Side-chain replacements at the interface of a nanobody and a staphylococcal bacteriocin transporter

The starting design is a 113-residue nanobody that sits across the strands and adjoining loops of a Staphylococcus bacteriocin transporter, using all three complementarity-determining regions (CDRs) and part of its framework. All structures and outcomes described here are computed, and none is measured. Residues are numbered sequentially along each chain, not by an antibody scheme.

The target sequence, possibly one domain of the protein, is: MKKYVARTIIIATLLLGMGTTTIANAYEWAEGGKWSHGIGSTYVWSYYTHNSYGHDSTAIGKYRSDSGYTTAGKQARASAKKAWWGNQAYYRVY

The starting nanobody is: QVQLQESGGGLVQPGGSLRLSCAASGTDFDIPEMGWYRQAPGKERELVASINYNGDADYAESVEGRFTISRDNVKNTLYLQMNSLKPEDTAMYYCRDDQNDSWGQGTQVTVSS

In silico complex, binder last:
């Protein structure tokens, strides 16, 4: 029997950046990897690195940005121009 | 902790050029977005230009076409090429790392005849 280990996708944060708000975030440990996400002056981003499993990241602002499949040990990077409402950041571990 | 150091400011005549640099050190993670800000005496600090890790850049309307932001991701160094400088560009210029909410100490740019 072959079984793929499915990992829970953690949808962090709906975080509401009014156009004048800058939110600084350090990375956090998430599902065994390092997750950097936030809303800066111009961009919403989701950067994620897992050293053991393939992974990806997604940022949604004015548009959706996907890192694509990223091998263990490499950083997945997604960013998009921020929207004044509804910015989102995601990661997924395979 | 991330540390930022700006350099390259100075006194220049109108129409002149300067190139600012900002060296980032102490980071354990690649910096997703960096930016240049400026503050003139008595005014609020304002965004001049920003750039993400992929090199996508955005500019304040007042500097678009005259300033160019760039970054070297190997050195974690941020640059601002400032051309066609005007007296209105006179300000203290600050580098910022949006991930860590870190600011440099600033470098003064003065445009005066």
């Amino acid at each position: 029997m072959k079984k793929y280990v499915a990992r829970t996708i953690i949808i962090a944060t709906l975080l509401l950046g009014m156009g004048t708000t800058t939110i600084a975030n350090a990375y956090e440990w998430a599902e065994g990897g390092k997750w950097s996400h936030g809303i800066g002056s111009t961009y919403v981003w989701s950067y994620y690195t897992h050293n053991s499993y393939g992974h990806d990241s997604t940022a949604i602002g004015k548009y959706r940005s996907d890192s694509g499949y990223t091998t263990a040990g490499k950083q997945a990077r997604a960013s998009a121009k921020k929207a004044w409402w509804g910015n989102q950041a995601y990661y997924r571990v395979y | 902790q991330v540390q930022l150091q700006e350099s390259g400011g100075g006194l220049v005549q109108p129409g002149g050029s300067l190139r600012l640099s900002c060296a980032a050190s102490g980071t354990d993670f690649d910096i997703p977005e960096m930016g240049w800000y400026r503050q003139a005496p008595g005014k609020e600090r304002e965004l001049v230009a920003s750039i993400n890790y992929n090199g996508d850049a955005d500019y304040a309307e007042s500097v678009e076409g005259r300033f160019t932001i760039s970054r070297d991701n190997v050195k974690n160094t941020l640059y601002l090429q400032m051309n066609s400088l005007k007296p209105e560009d006179t300000a203290m210029y600050y580098c910022r790392d949006d991930q860590n909410d870190s600011w440099g100490q600033g470098t003064q740019v003065t445009v005066s005849s």

In CDR1, Pro32 rests against the target's Trp45 and Tyr47, and Asp30 forms a salt bridge with target Arg77. The binder's Glu33 hydrogen-bonds to the target backbone from Ser41 to Tyr43. In CDR2, Tyr53 lies against target Tyr47 and Arg77, while Asp58 pairs with target Lys81. CDR3 contributes Asp98 and Gln99. Each design is made from and compared with the best so far, called the reference, which is initially this nanobody.

The replacement Q99Y is predicted to be tolerated, leaving the reference unchanged. Like glutamine, tyrosine hydrogen-bonds to target Ser36 and lies against target Trp45. Some CDR2 contacts rearrange, but the ring appears simply to take over the work of the amide.

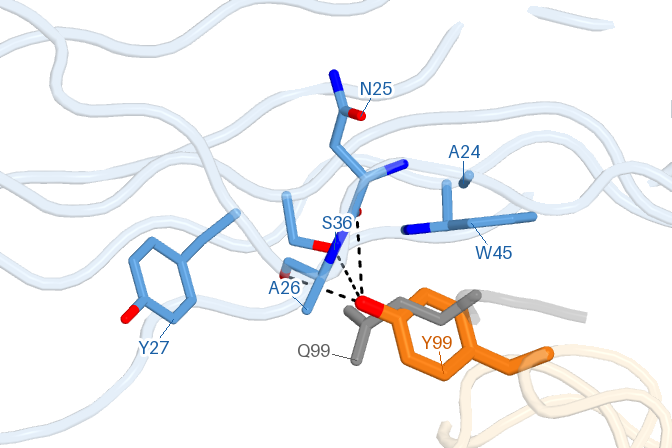
Q99Y near target Ser36 and Trp45, with the old side chain in gray, the new one in orange and target residues in blue. Dashes in these pictures mark polar contacts in a single prediction; the discussion ignores those that don't recur across predictions.

A design combining S50Q, N52M and Y53W in CDR2 underperforms in silico and is set aside. In the reference, the binder's Ser50 and Asn52 hydrogen-bond to target Thr42 and Ser79, respectively. The variant cannot be placed reliably, so crowding or lost hydrogen bonds are only plausible explanations.

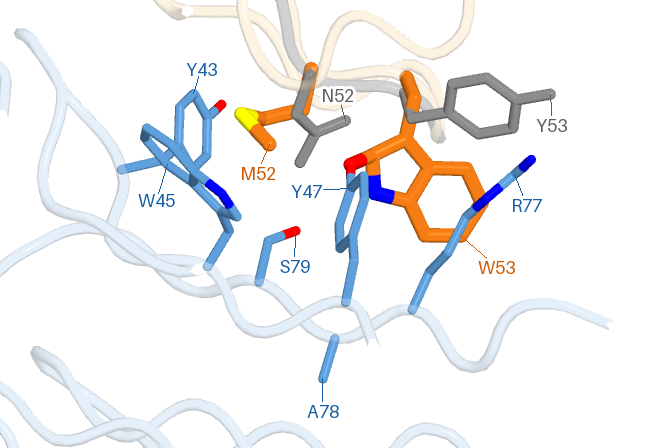
Y53W and N52M with target Tyr43, Tyr47, Arg77 and Ser79.

Together, F29I, Y53M and A57L are predicted to weaken binding and are not kept. They remove the binder's rings from beside target Ser36, Tyr47 and Arg77, and enlarge an alanine that only grazes target Tyr43. The flat aromatic surfaces may matter, but no dependable structure emerges to show this.

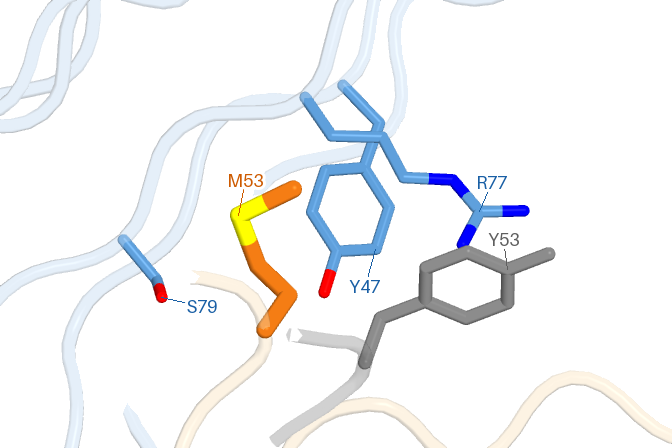
Y53M with target Tyr47, Arg77 and Ser79.

The CDR3 pair R96L and D98I is predicted to diminish binding, and the reference stands. The binder's Arg96 has little contact to lose, whereas its Asp98 hydrogen-bonds to the backbone of target Ser41. An isoleucine side chain cannot make that bond, a possible cause, although the variant's placement is uncertain.

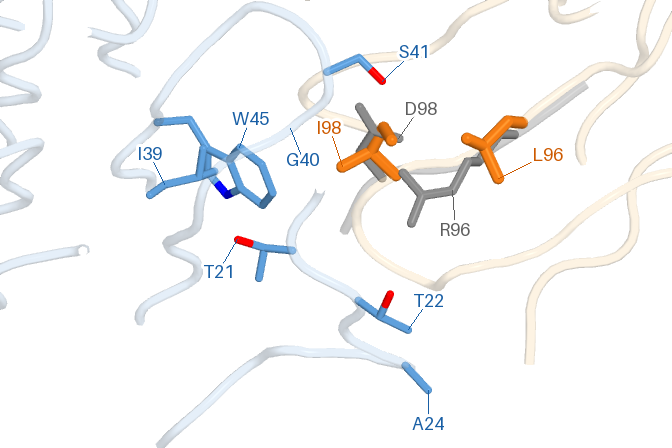
D98I and R96L with target Thr22, Gly40, Ser41 and Trp45.

Combining S50R with D98A is predicted to be damaging, and neither is retained. A long cation replaces the small hydroxyl group bonded to target Thr42, and alanine removes the carboxylate at target Ser41. Either could disturb the fit to this loop, though the modelled complex is too uncertain to tell.

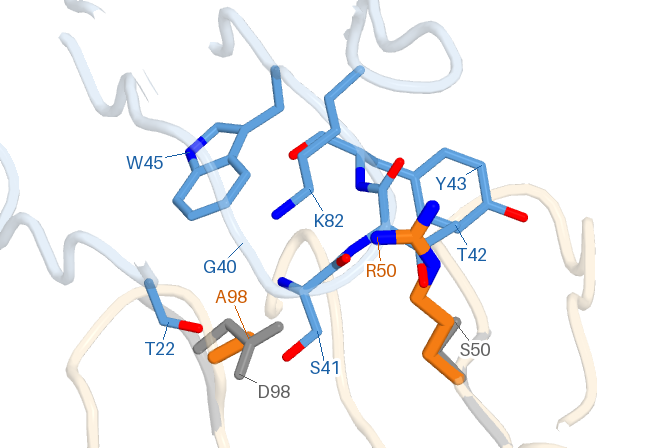
D98A and S50R, laid onto the earlier design's pose, with target Gly40, Ser41 and Thr42.

With D30M and D101K, the design performs about as well in silico as the reference, which stays. Methionine trades the salt bridge to target Arg77 for packing against it, the new lysine brushes target Ile39, and the nanobody shifts. The salt bridge therefore seems dispensable in this setting.

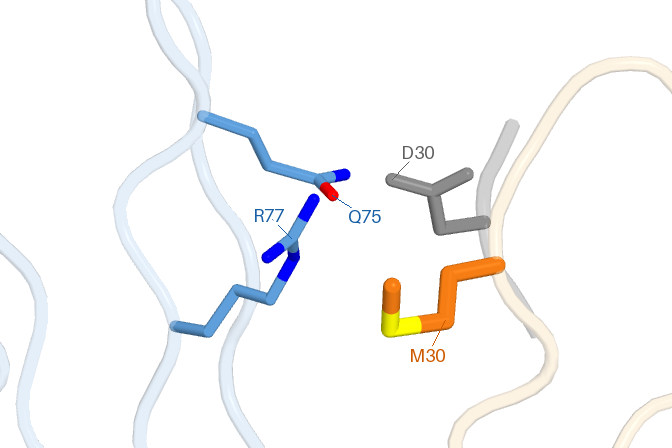
D30M with target Gln75 and Arg77.

The design carrying Y53F and D98E outperforms the reference in silico and takes its place. The binder's Phe53 still meets target Tyr47 and Arg77 and now also Ala78 and Ser79. Its Glu98, one methylene longer than aspartate, keeps the bond to the backbone of target Ser41, adds one to that serine's side chain and reaches target Trp45. Both replacements appear to improve the fit, but their contributions cannot be separated.

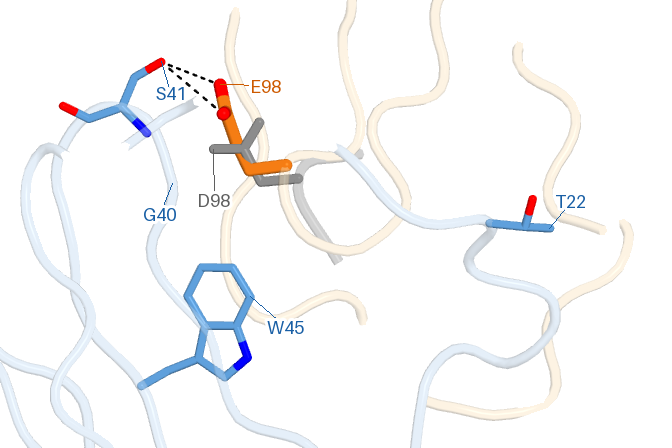
D98E with target Gly40, Ser41 and Trp45.

In CDR2, D56R, A57K and D58W are predicted to weaken binding greatly and are discarded. The binder's Asp58 forms the reference's salt bridge with target Lys81. No trustworthy pose is obtained, but exchanging two acids for two bases and a bulky ring near that lysine plausibly turns attraction into repulsion.

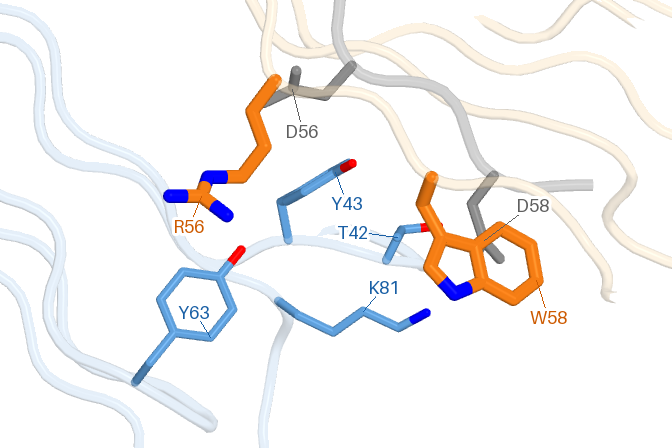
D58W and D56R with target Thr42, Tyr43, Tyr63 and Lys81.

On its own, E98N underperforms in silico, so the binder keeps Glu98. Asparagine is shorter and neutral, and may fail to reproduce the glutamate's bonds to target Ser41 or its reach to target Trp45. Its own contacts cannot be assigned with confidence.

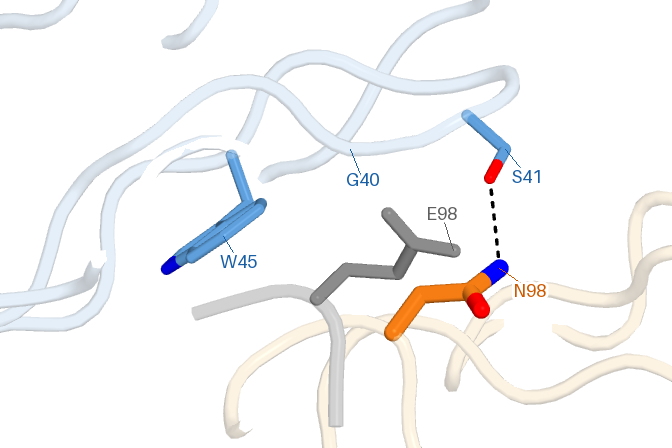
E98N with target Gly40, Ser41 and Trp45.

The single CDR3 replacement D101L is predicted to strengthen binding and joins the reference. The aspartate has no lasting contact, and leucine only skims target Asn25. Elsewhere the binder's Phe29 and Leu47 gain packing against target Tyr27 and Ser41, while its Phe53 and Glu98 give up some contacts. Removing an unpaired charge may help, but the contacts do not clearly explain the gain.

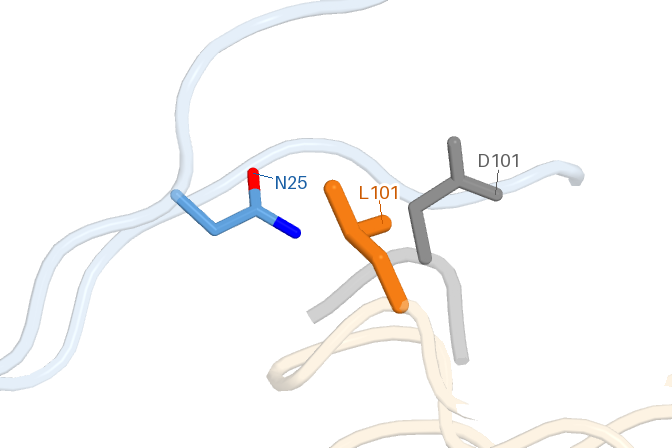
D101L with target Asn25.

Pairing E33Y with D56V is predicted to be severely damaging, and both are dropped. The binder's Glu33 bonds to the target backbone from Ser41 to Tyr43, a pattern that a bulky phenol is unlikely to copy. The variant has no reliable placement, however, and the valine near target Tyr43 may share responsibility.

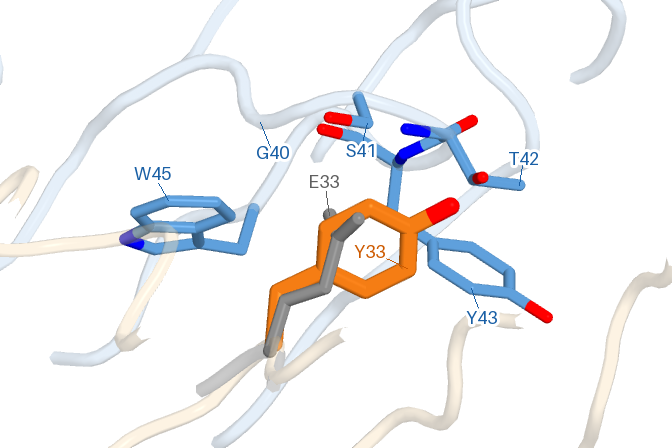
E33Y, laid onto the earlier design's pose, with target Ser41, Thr42, Tyr43 and Trp45.

A design with F53D, D58T and E98L underperforms by a wide margin in silico and is rejected. It puts a charge where a ring meets target Tyr47, and removes the acids that engage target Lys81 and Ser41. The complex is poorly defined, and any of these apparent mismatches could contribute.

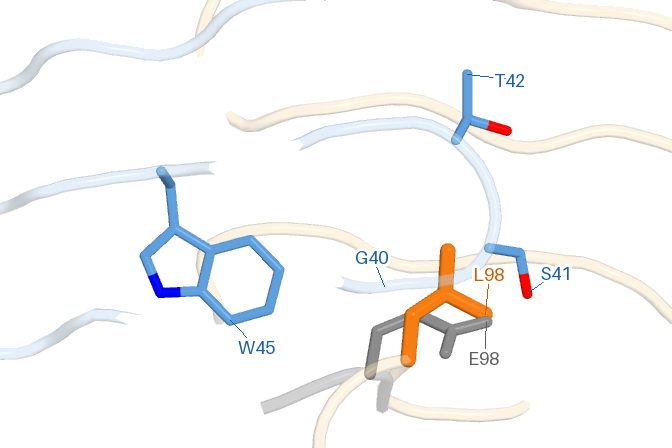
E98L, laid onto the earlier design's pose, with target Gly40, Ser41 and Trp45.

Q99P alone is predicted to diminish binding sharply, so the reference holds. Proline still lies against target Trp45 but loses the glutamine's hydrogen bond to target Ser36. The binder's Phe29, Glu33 and Glu98 also lose packing, which suggests that the rigid residue unsettles the wider interface.

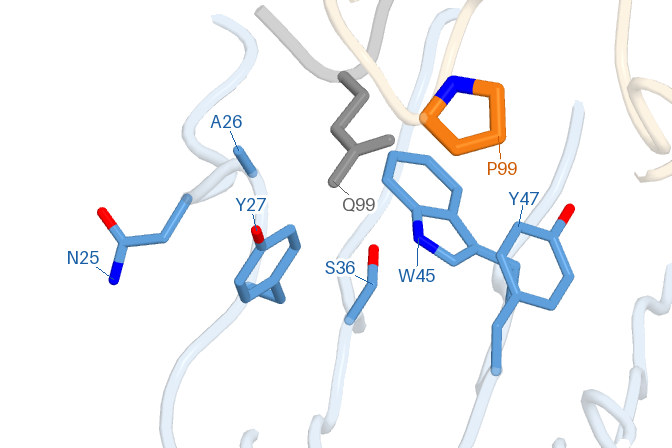
Q99P with target Tyr27, Ser36, Trp45 and Tyr47.

The combination of E33D, A57V and Q99P is predicted to boost binding greatly and becomes the reference. The nanobody shifts, and its Asp33 hydrogen-bonds to target Tyr47 and Ser79 instead of the backbone around target Thr42. The binder's Val57 gains a backbone bond to target Lys81, while its Pro99 makes one to target Ser36 and rests against target Trp45 and Tyr47. The binder's Asp30 exchanges its salt bridge with target Arg77 for a backbone bond, and its Ser50 engages target Tyr43. Since Q99P alone fares so poorly, one or both accompanying replacements evidently change its setting, perhaps because the shorter acid permits a position that suits proline.

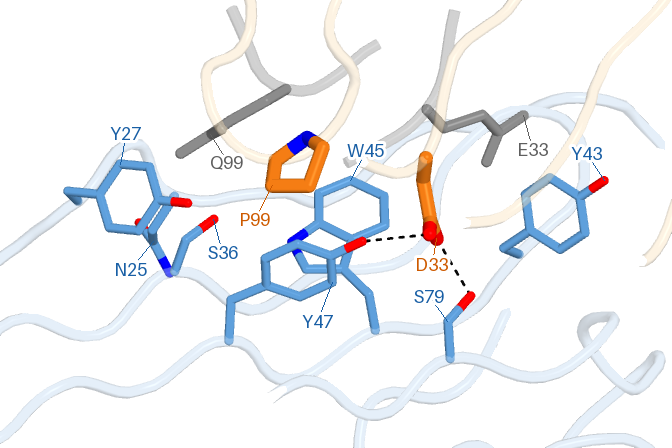
E33D and Q99P with target Ser36, Trp45, Tyr47 and Ser79.

In CDR1, D28Y, I31V and D33E are predicted to weaken binding markedly and are not adopted. Binder position 28 makes no steady contact either way. Glutamate keeps the side-chain bonds to target Tyr47 and Ser79 but loses the backbone bond to that tyrosine, and binder positions 30 and 31 lose theirs to target Arg77. The longer acid may push CDR1 away in this pose, although its effect is not isolated.

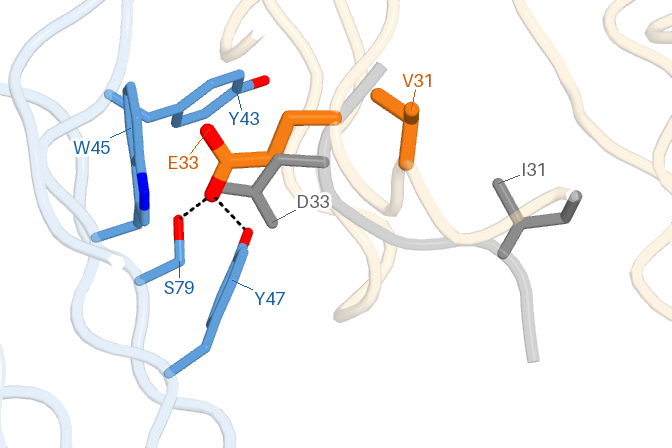
D33E and I31V with target Tyr43, Trp45, Tyr47 and Ser79.

D28N with I51L is predicted to be neutral, and the reference is unchanged. Binder position 28 again has no stable partner. In CDR2, leucine keeps only a slight contact with target Tyr43 where isoleucine makes a backbone hydrogen bond, apparently at little cost.

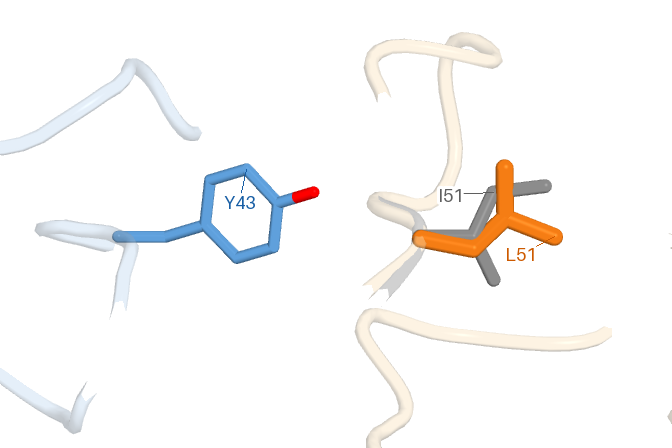
I51L with target Tyr43.

The design bearing D33E, E98D and P99F underperforms heavily in silico and is not carried forward. It lengthens the acid at target Tyr47, shortens the one against target Trp45 and replaces the compact proline with a large aromatic residue. These changes may undo the shifted fit, but no reliable structure confirms this.

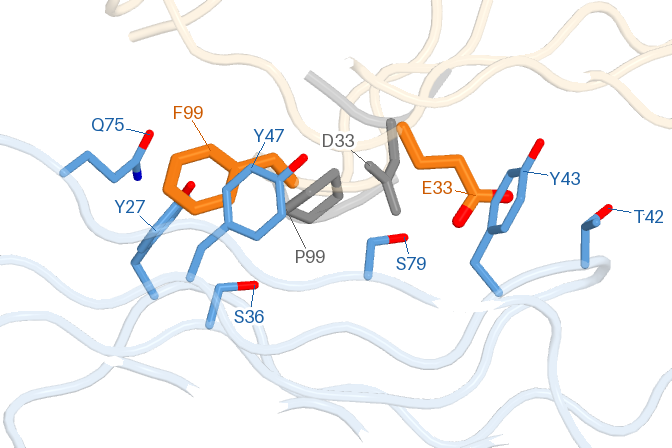
D33E and P99F, laid onto the earlier design's pose, with target Ser36, Tyr43, Tyr47 and Ser79.

The best design overall carries E33D, Y53F, A57V, D98E, Q99P and D101L. It far outperforms the starting nanobody in silico, and its interface is predicted with confidence.

Its sequence is: QVQLQESGGGLVQPGGSLRLSCAASGTDFDIPDMGWYRQAPGKERELVASINFNGDVDYAESVEGRFTISRDNVKNTLYLQMNSLKPEDTAMYYCRDEPNLSWGQGTQVTVSS

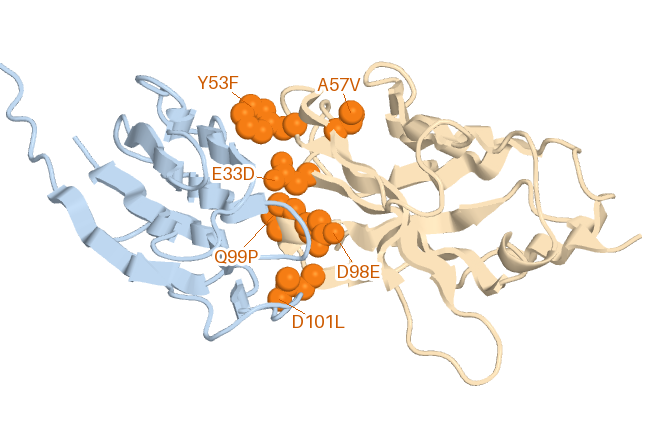
The whole final complex, with the target in pale blue, the binder in pale orange and side chains that differ from the start as orange spheres.

The predictions favor a binder that combines backbone hydrogen bonds to the target's strands with packing against its Tyr43, Trp45 and Tyr47. In the best pose, this means a short acid at binder position 33 for target Tyr47 and Ser79, and a phenyl ring at position 53 beside target Tyr47 and Arg77. CDR2 also retains the small polar Ser50 and Asn52, and acids at positions 56 and 58 for target Lys81. In CDR3, Glu98, Pro99 and the nonpolar Leu101 gather around target Trp45, with proline favored only in the company of Asp33 and Val57. The computed outcomes, mostly from combined replacements, argue against bulky residues at binder positions 33 and 50, loss of the ring at 53, positive charge near target Lys81, and uncharged residues at binder position 98.